The binder covers a surface of a heavy metal-binding domain-containing protein from Cellvibrionales that comprises one face of a helix, the loop after it, adjoining strands and residues near both chain ends. The binder is a nanobody (VHH), numbered sequentially along its chain rather than by an antibody convention. Every structure and effect described here is computed, not measured.

Target sequence: MPFITDAQFADRTILRTIGVVQGSTVRSKSLPAELSSDHVTLPGAELVTFTADLSEARSQAVDRMKIQAFIQGANAVVSTHFNTSMIDLGATEILVYGTAVIVASPTI

Starting binder sequence: QVQLVESGGGSVQAGGSLRLSCAASGSTFSDLLLGWYRQAPGKQRELVAAIFNTGSTYYADFVKGRFTISRDNAKNTVYLQMNSLKPEDTAVYYCKAVGLVPRLGETRSDYWGQGTQVTVSS

Each variant is compared with the parent sequence, the best design up to that point.

## Variant 1

The mutation p.Ser56Phe replaces a CDR2 serine that only grazes target Asp63. The binder bearing it is predicted to outperform the starting design and becomes the parent sequence. Phe56 rests against target Asp63 and Ile67, suggesting that the ring covers helix surface beyond the reach of serine.

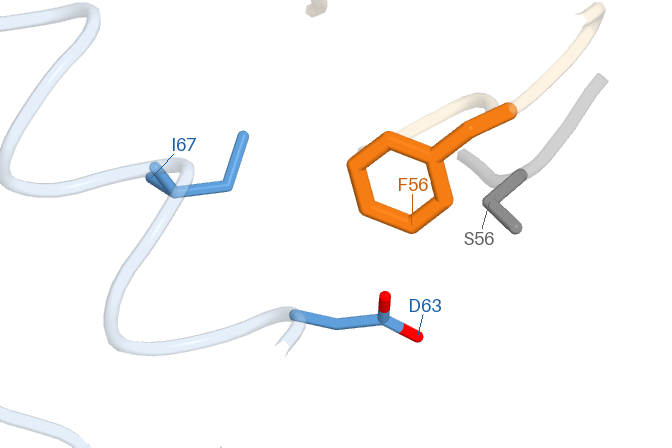
Close-up of p.Ser56Phe, with the old side chain gray, the new one orange and target Asp63 and Ile67 blue. These views use one predicted model apiece and draw its polar contacts as dashes; the text follows the consensus of the predictions, so the two can differ.

## Variant 2

In p.Phe56Ser + p.Thr107Asp, the ring on target Asp63 and Ile67 is removed, along with a CDR3 threonine that brushes target Arg16 and Ile102. Per the model, the pair probably impairs recognition. Asp107 makes a backbone hydrogen bond with target Arg16, but Ser56 hardly reaches the helix and binder Ser109 leaves target Ile102. The lost packing may outweigh the new bond.

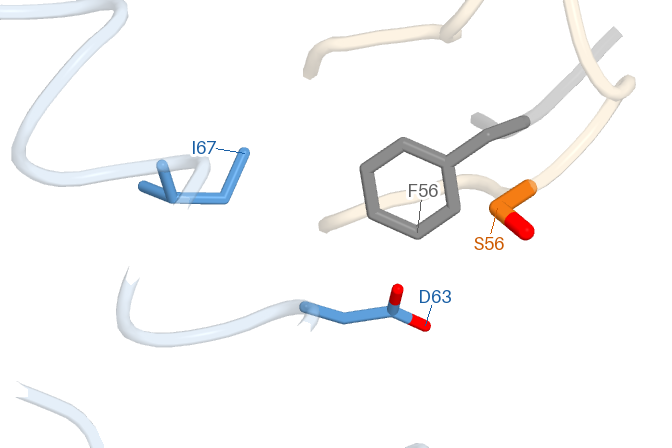
The p.Phe56Ser site beside target Asp63 and Ile67.

## Variant 3

The pair p.Phe56Trp + p.Val98Leu enlarges the ring on target Asp63 and Ile67 and a CDR3 valine lying against target Phe70 and Asn75. Predicted binding is weaker than that of the parent sequence. Trp56 retains both partners and hydrogen-bonds to target Asp63. Leu98 keeps target Phe70 but exchanges Asn75 for Gly73 and Ala74, while binder Asp110 loses target Gly73. Either larger residue may disturb the fit.

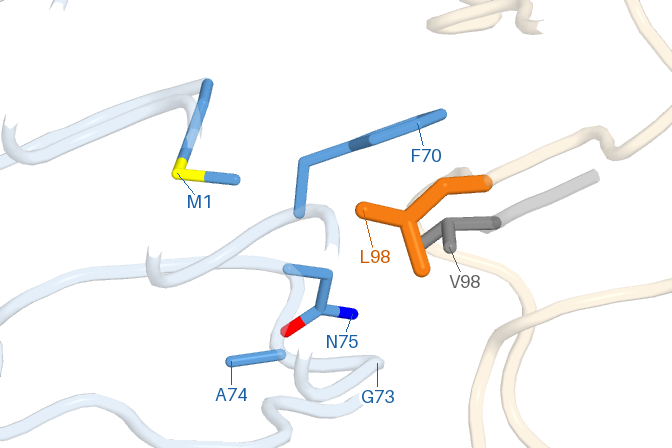
The p.Val98Leu site with target Met1, Phe70, Gly73, Ala74 and Asn75.

## Variant 4

With p.Phe56Ser + p.Val101Gly, the binder gives up the same ring and a CDR3 valine that contacts target Leu15 and hydrogen-bonds through its backbone to target Ser105. This binder is expected to underperform the parent sequence. Both new residues make only marginal contact, although binder Pro102 settles onto target Leu15 and Ile102. Reduced packing and a more flexible loop could both contribute.

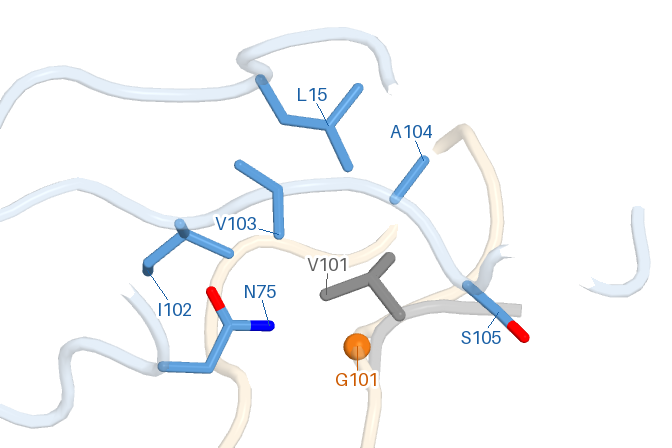
The p.Val101Gly site with target Leu15, Asn75 and Ile102 through Ser105.

## Variant 5

The CDR2 mutations p.Ala50Trp + p.Phe56Lys alter an alanine against target Phe70 and the ring on target Asp63 and Ile67. Per the model, they probably impair recognition severely. The binder cannot be placed reliably, so its new contacts are unknown. Tryptophan may be too large for the space beside target Phe70, though its effect is inseparable from that of the lysine.

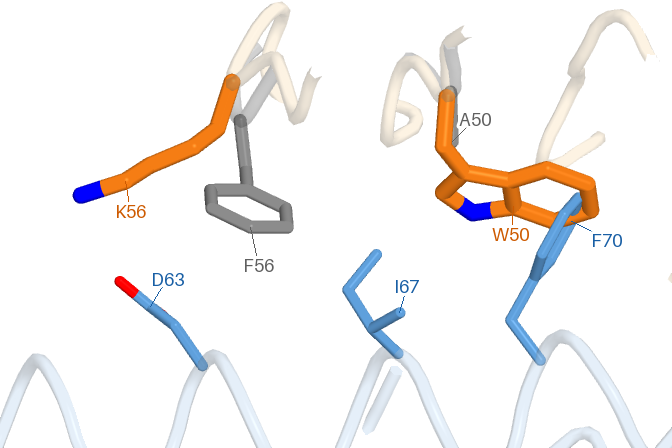
The p.Ala50Trp + p.Phe56Lys variant overlaid on the parent pose, with target Asp63, Ile67 and Phe70.

## Variant 6

The mutation p.Gly35Ile adds a branched side chain at a CDR1 position in faint contact with target Phe70. Computed binding is far weaker than that of the parent sequence, and no dependable arrangement of the complex emerges. Glycine plausibly leaves room that the target ring or neighbouring binder side chains need.

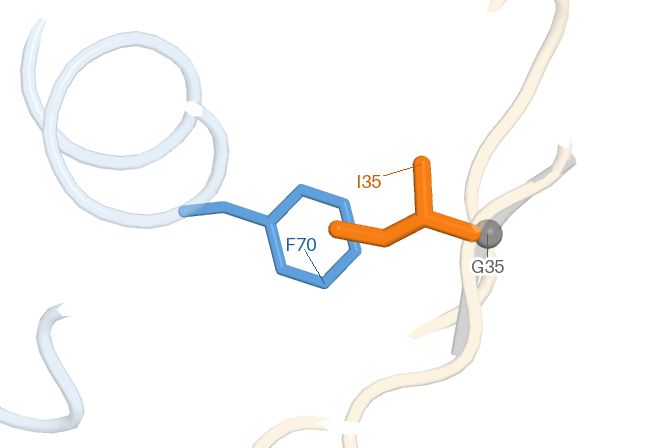
The p.Gly35Ile variant overlaid on the parent pose, with target Phe70.

## Variant 7

In p.Leu34Trp + p.Lys96Ser, the original CDR1 leucine only skims target Phe70, whereas the CDR3 lysine lies against that residue and hydrogen-bonds to the backbone of target Phe70 and Ile71. The binder bearing both mutations is predicted to underperform the parent sequence. Trp34 stays peripheral, and Ser96 has no lasting target contact. Loss of the lysine's bonds to the helix end is the likelier cause, although tryptophan could also strain the binder's fold.

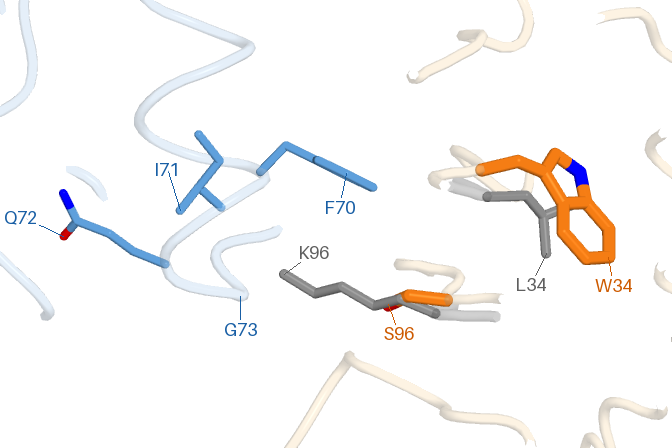
The p.Leu34Trp + p.Lys96Ser sites with target Phe70, Ile71, Gln72 and Gly73.

## Variant 8

The mutation p.Leu104Ile changes the branching of a CDR3 side chain resting on target Thr13. Per the model, it probably leaves recognition intact, and the parent sequence is retained. Ile104 makes no persistent target contact, which suggests that the contact with Thr13 contributes little.

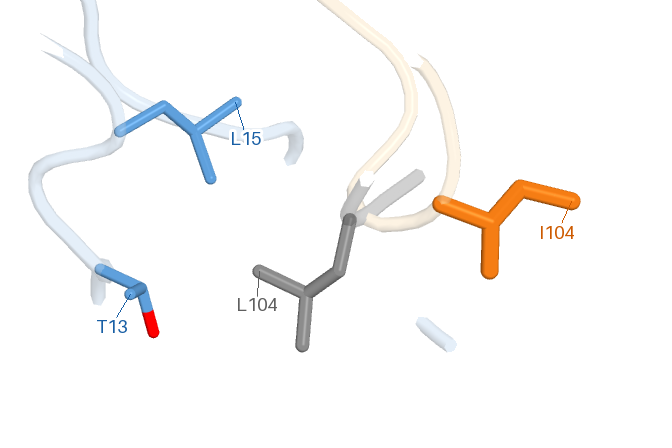
The p.Leu104Ile site with target Thr13 and Leu15.

## Variant 9

The pair p.Phe52Leu + p.Pro102Leu replaces a CDR2 ring on target Lys66, Ile67 and Phe70 and a CDR3 proline that grazes target Ser105. Predicted binding is stronger than that of the parent sequence, and both mutations are carried forward.

Leu52 keeps target Lys66 and Ile67. Leu102 contacts target Ala104 and takes over from binder Val101 the main-chain hydrogen bond with target Ser105. Binder Leu100 gains target Met1, while binder Tyr37 and Val101 lose target Phe70 and Leu15, respectively. Unlike proline, leucine has a backbone NH and may let the loop pair more comfortably with the target, but neither mutation is tested alone.

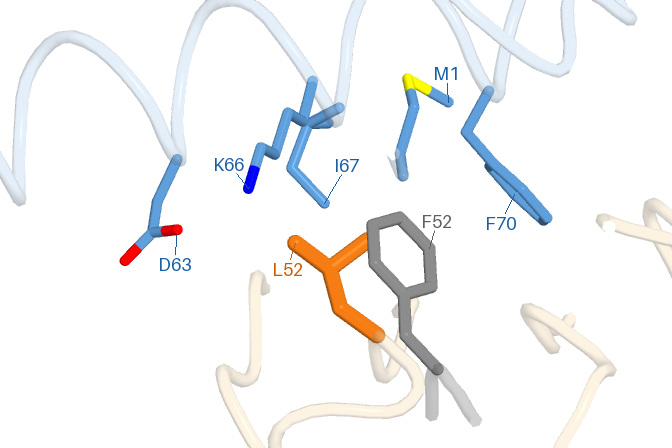
The p.Phe52Leu site with target Met1, Asp63, Lys66, Ile67 and Phe70.

## Variant 10

The mutation p.Glu106Ala removes a CDR3 charge in marginal contact with target Leu15. The resulting binder is expected to perform like the parent sequence and is not adopted. Ala106 remains peripheral. Main-chain pairing with target Ser105 returns from binder Leu102 to Val101, and other CDR3 contacts come and go, perhaps because the loop has several comparable arrangements.

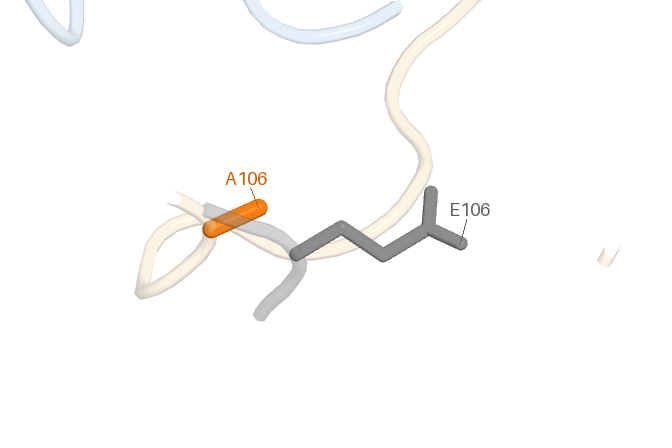
The p.Glu106Ala site, with no target residue near enough to be drawn.

## Variant 11

The mutation p.Ala50Glu puts an acidic side chain where a methyl group meets target Phe70. Per the model, it probably impairs recognition greatly, and the binder's position becomes uncertain. Glutamate would bring both bulk and charge against a nonpolar ring. Together with the earlier tryptophan variant, this suggests a tight space suited to a small residue.

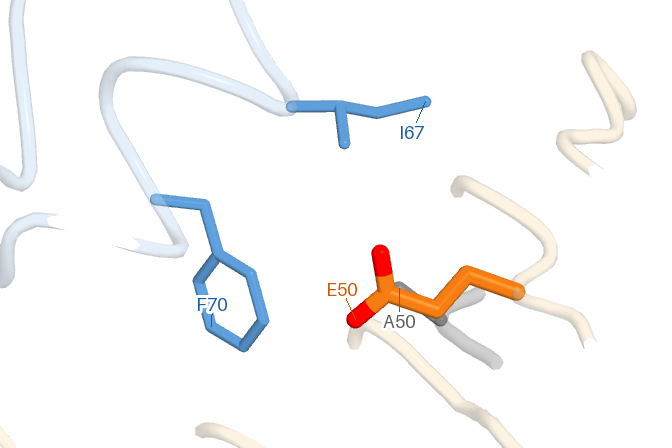
The p.Ala50Glu site with target Ile67 and Phe70.

## Variant 12

In p.Thr107Val + p.Ser109Asn, the outgoing threonine only brushes target Arg16, while the serine hydrogen-bonds to the backbone of target Gly73 and lies against target Asn75. Computed binding is far weaker than that of the parent sequence. Val107 has no stable partner, and Asn109 contacts target Ile102 instead of the serine's partners. Binder Gly99 loses its bond to target Asn75, and binder Leu102 leaves target Ala104. The serine may therefore help hold much of CDR3 in place.

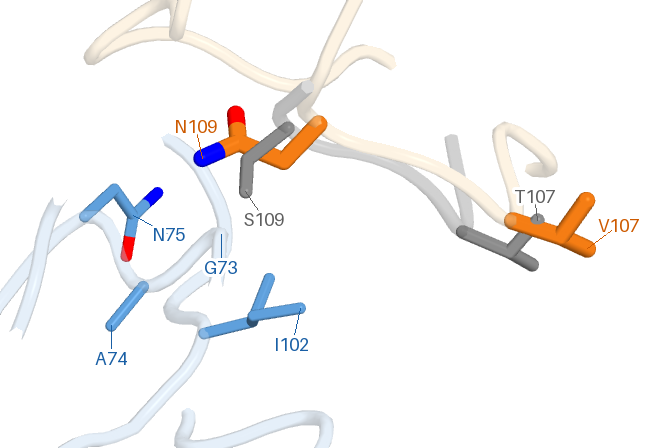
The p.Thr107Val + p.Ser109Asn sites with target Gly73, Ala74, Asn75 and Ile102.

## Variant 13

The pair p.Leu33Ile + p.Gly99Asn changes a CDR1 leucine on target Met1 and Phe70 and a CDR3 glycine whose backbone hydrogen-bonds to target Asn75. The binder bearing them is predicted to outperform the parent sequence and replaces it. Both new residues preserve those interactions, and binder Val98 gains target Gly73. So small a change in contacts does not clearly explain the result, although replacing glycine might steady the loop.

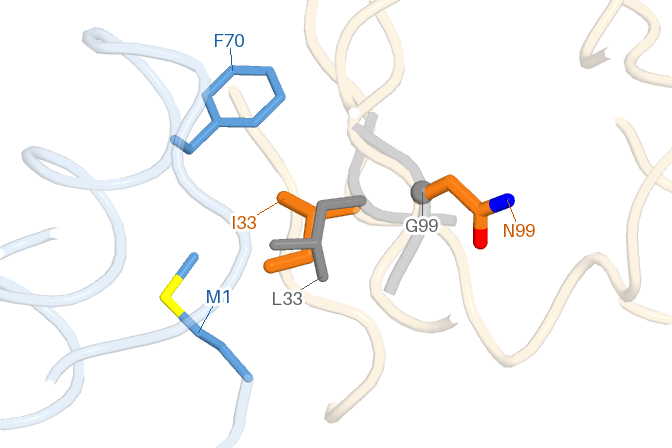
The p.Leu33Ile + p.Gly99Asn sites with target Met1 and Phe70.

## Variant 14

The reversion p.Phe56Ser, now made alone, removes the ring from target Asp63 and Ile67. Per the model, it probably leaves recognition intact, and the parent sequence keeps Phe56. Ser56 again only grazes target Asp63. The ring's earlier benefit thus seems to depend on context, possibly because the mutations adopted since then make its packing less important.

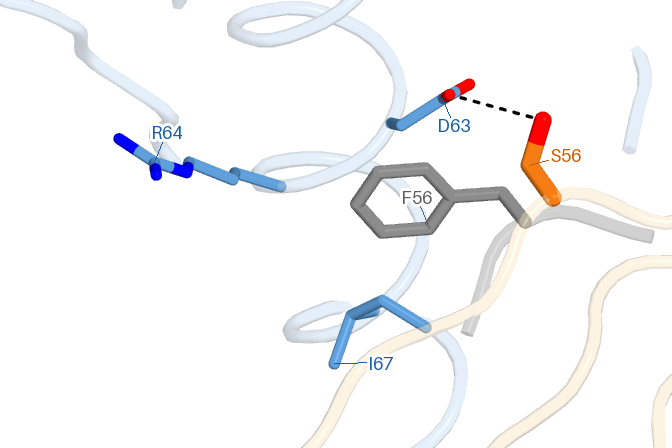
The p.Phe56Ser site with target Asp63, Arg64 and Ile67.

## Variant 15

The mutations p.Lys96Leu + p.Ser109Asp replace side chains that hydrogen-bond to the target backbone, the lysine at Phe70 and Ile71 and the serine at Gly73. Predicted binding is far weaker than that of the parent sequence. Leu96 still touches target Phe70 but forms no hydrogen bond, and Asp109 has no consistent partner. Packing shifts elsewhere, with binder Ala50 losing target Phe70 and binder Tyr58 gaining target Ile71. Neither new side chain can donate to a backbone carbonyl, which is a likely source of the decline.

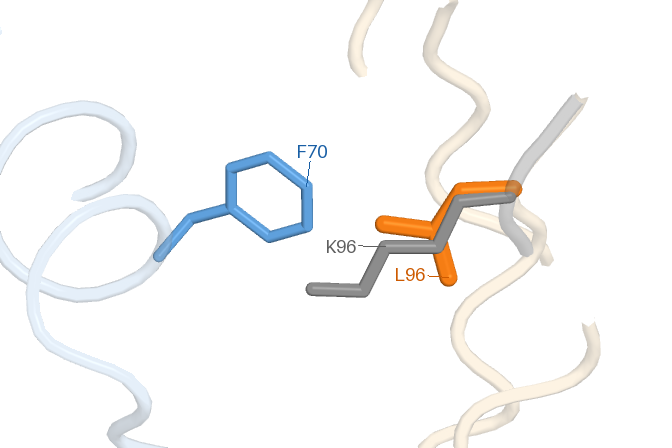
The p.Lys96Leu site with target Phe70, the parent binder overlaid on the variant's pose.

## Variant 16

The mutation p.Leu52Asp exchanges a leucine spanning target Asp63, Lys66 and Ile67 for a short acidic residue. This binder is expected to underperform the parent sequence. Asp52 makes no sustained target contact, even with the positively charged Lys66, and binder Val98 loses target Gly73. Lost nonpolar packing, perhaps with repulsion from target Asp63, could account for this.

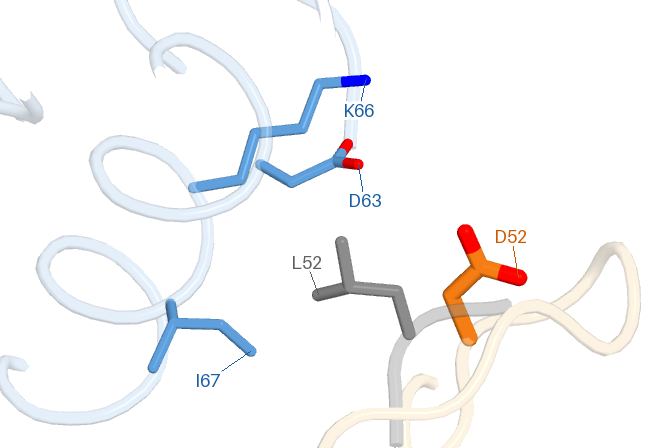
The p.Leu52Asp site with target Asp63, Lys66 and Ile67.

## Variant 17

In p.Leu52Lys + p.Ser109Arg, long basic residues replace the leucine on target Asp63, Lys66 and Ile67 and the serine at target Gly73 and Asn75. Per the model, the pair probably impairs recognition severely. No trustworthy complex is available to show new contacts. Arginine may overfill the serine's site, and lysine may bury a charge near target Ile67, but their shares are unresolved.

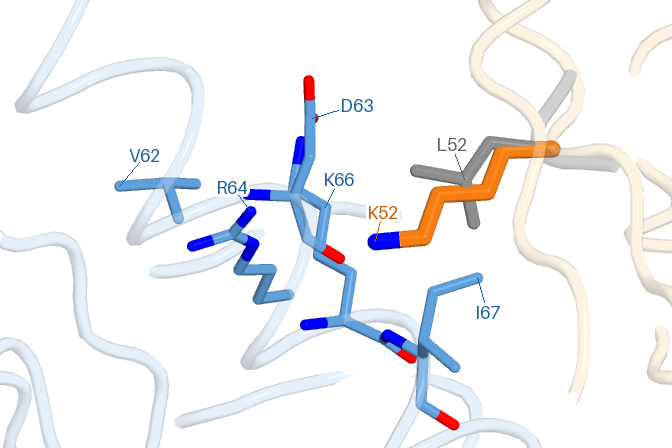
The p.Leu52Lys site overlaid on the parent pose, with target Val62, Asp63, Arg64, Lys66 and Ile67.

## The resulting design

Variant 13 is the best design overall, with predicted binding far stronger than that of the starting binder. It carries p.Leu33Ile + p.Phe52Leu + p.Ser56Phe + p.Gly99Asn + p.Pro102Leu, and its interface is modelled with confidence.

Final binder sequence: QVQLVESGGGSVQAGGSLRLSCAASGSTFSDLILGWYRQAPGKQRELVAAILNTGFTYYADFVKGRFTISRDNAKNTVYLQMNSLKPEDTAVYYCKAVNLVLRLGETRSDYWGQGTQVTVSS

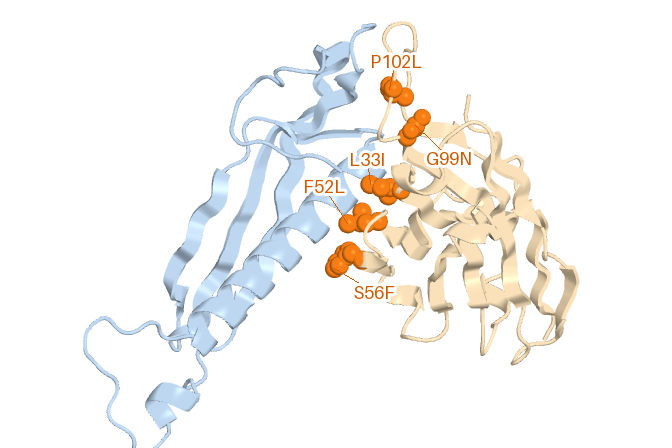
The final complex, with the target pale blue, the binder pale orange and side chains that differ from the start as orange spheres.

## What the predictions favor

The predictions favor a close, largely nonpolar fit around target Ile67, Phe70 and Ile71. Binder Ile33, Ala50 and Val98 surround target Phe70, binder Leu47 meets target Ile71, and binder Leu52, Phe56 and Tyr58 cover target Ile67. Binder position 52 suits a hydrophobic side chain, whereas the ring at 56 helps in the starting design but appears dispensable in the final one.

The polar interactions largely involve backbone atoms. Binder position 96 appears to need a long donor such as lysine to reach the helix end, and position 109 a small one such as serine for target Gly73, although both inferences rest on paired mutations. The binder's main chain also bonds to target Asn75 through Asn99 and to target Ser105 through Leu102 and Leu104. Isoleucine at binder position 104 and alanine at 106 are each tolerated where tried.

The predictions argue against bulk at binder positions 35 and 50, charge at 50 and 52, and replacement of the hydrogen-bond donors at 96 and 109.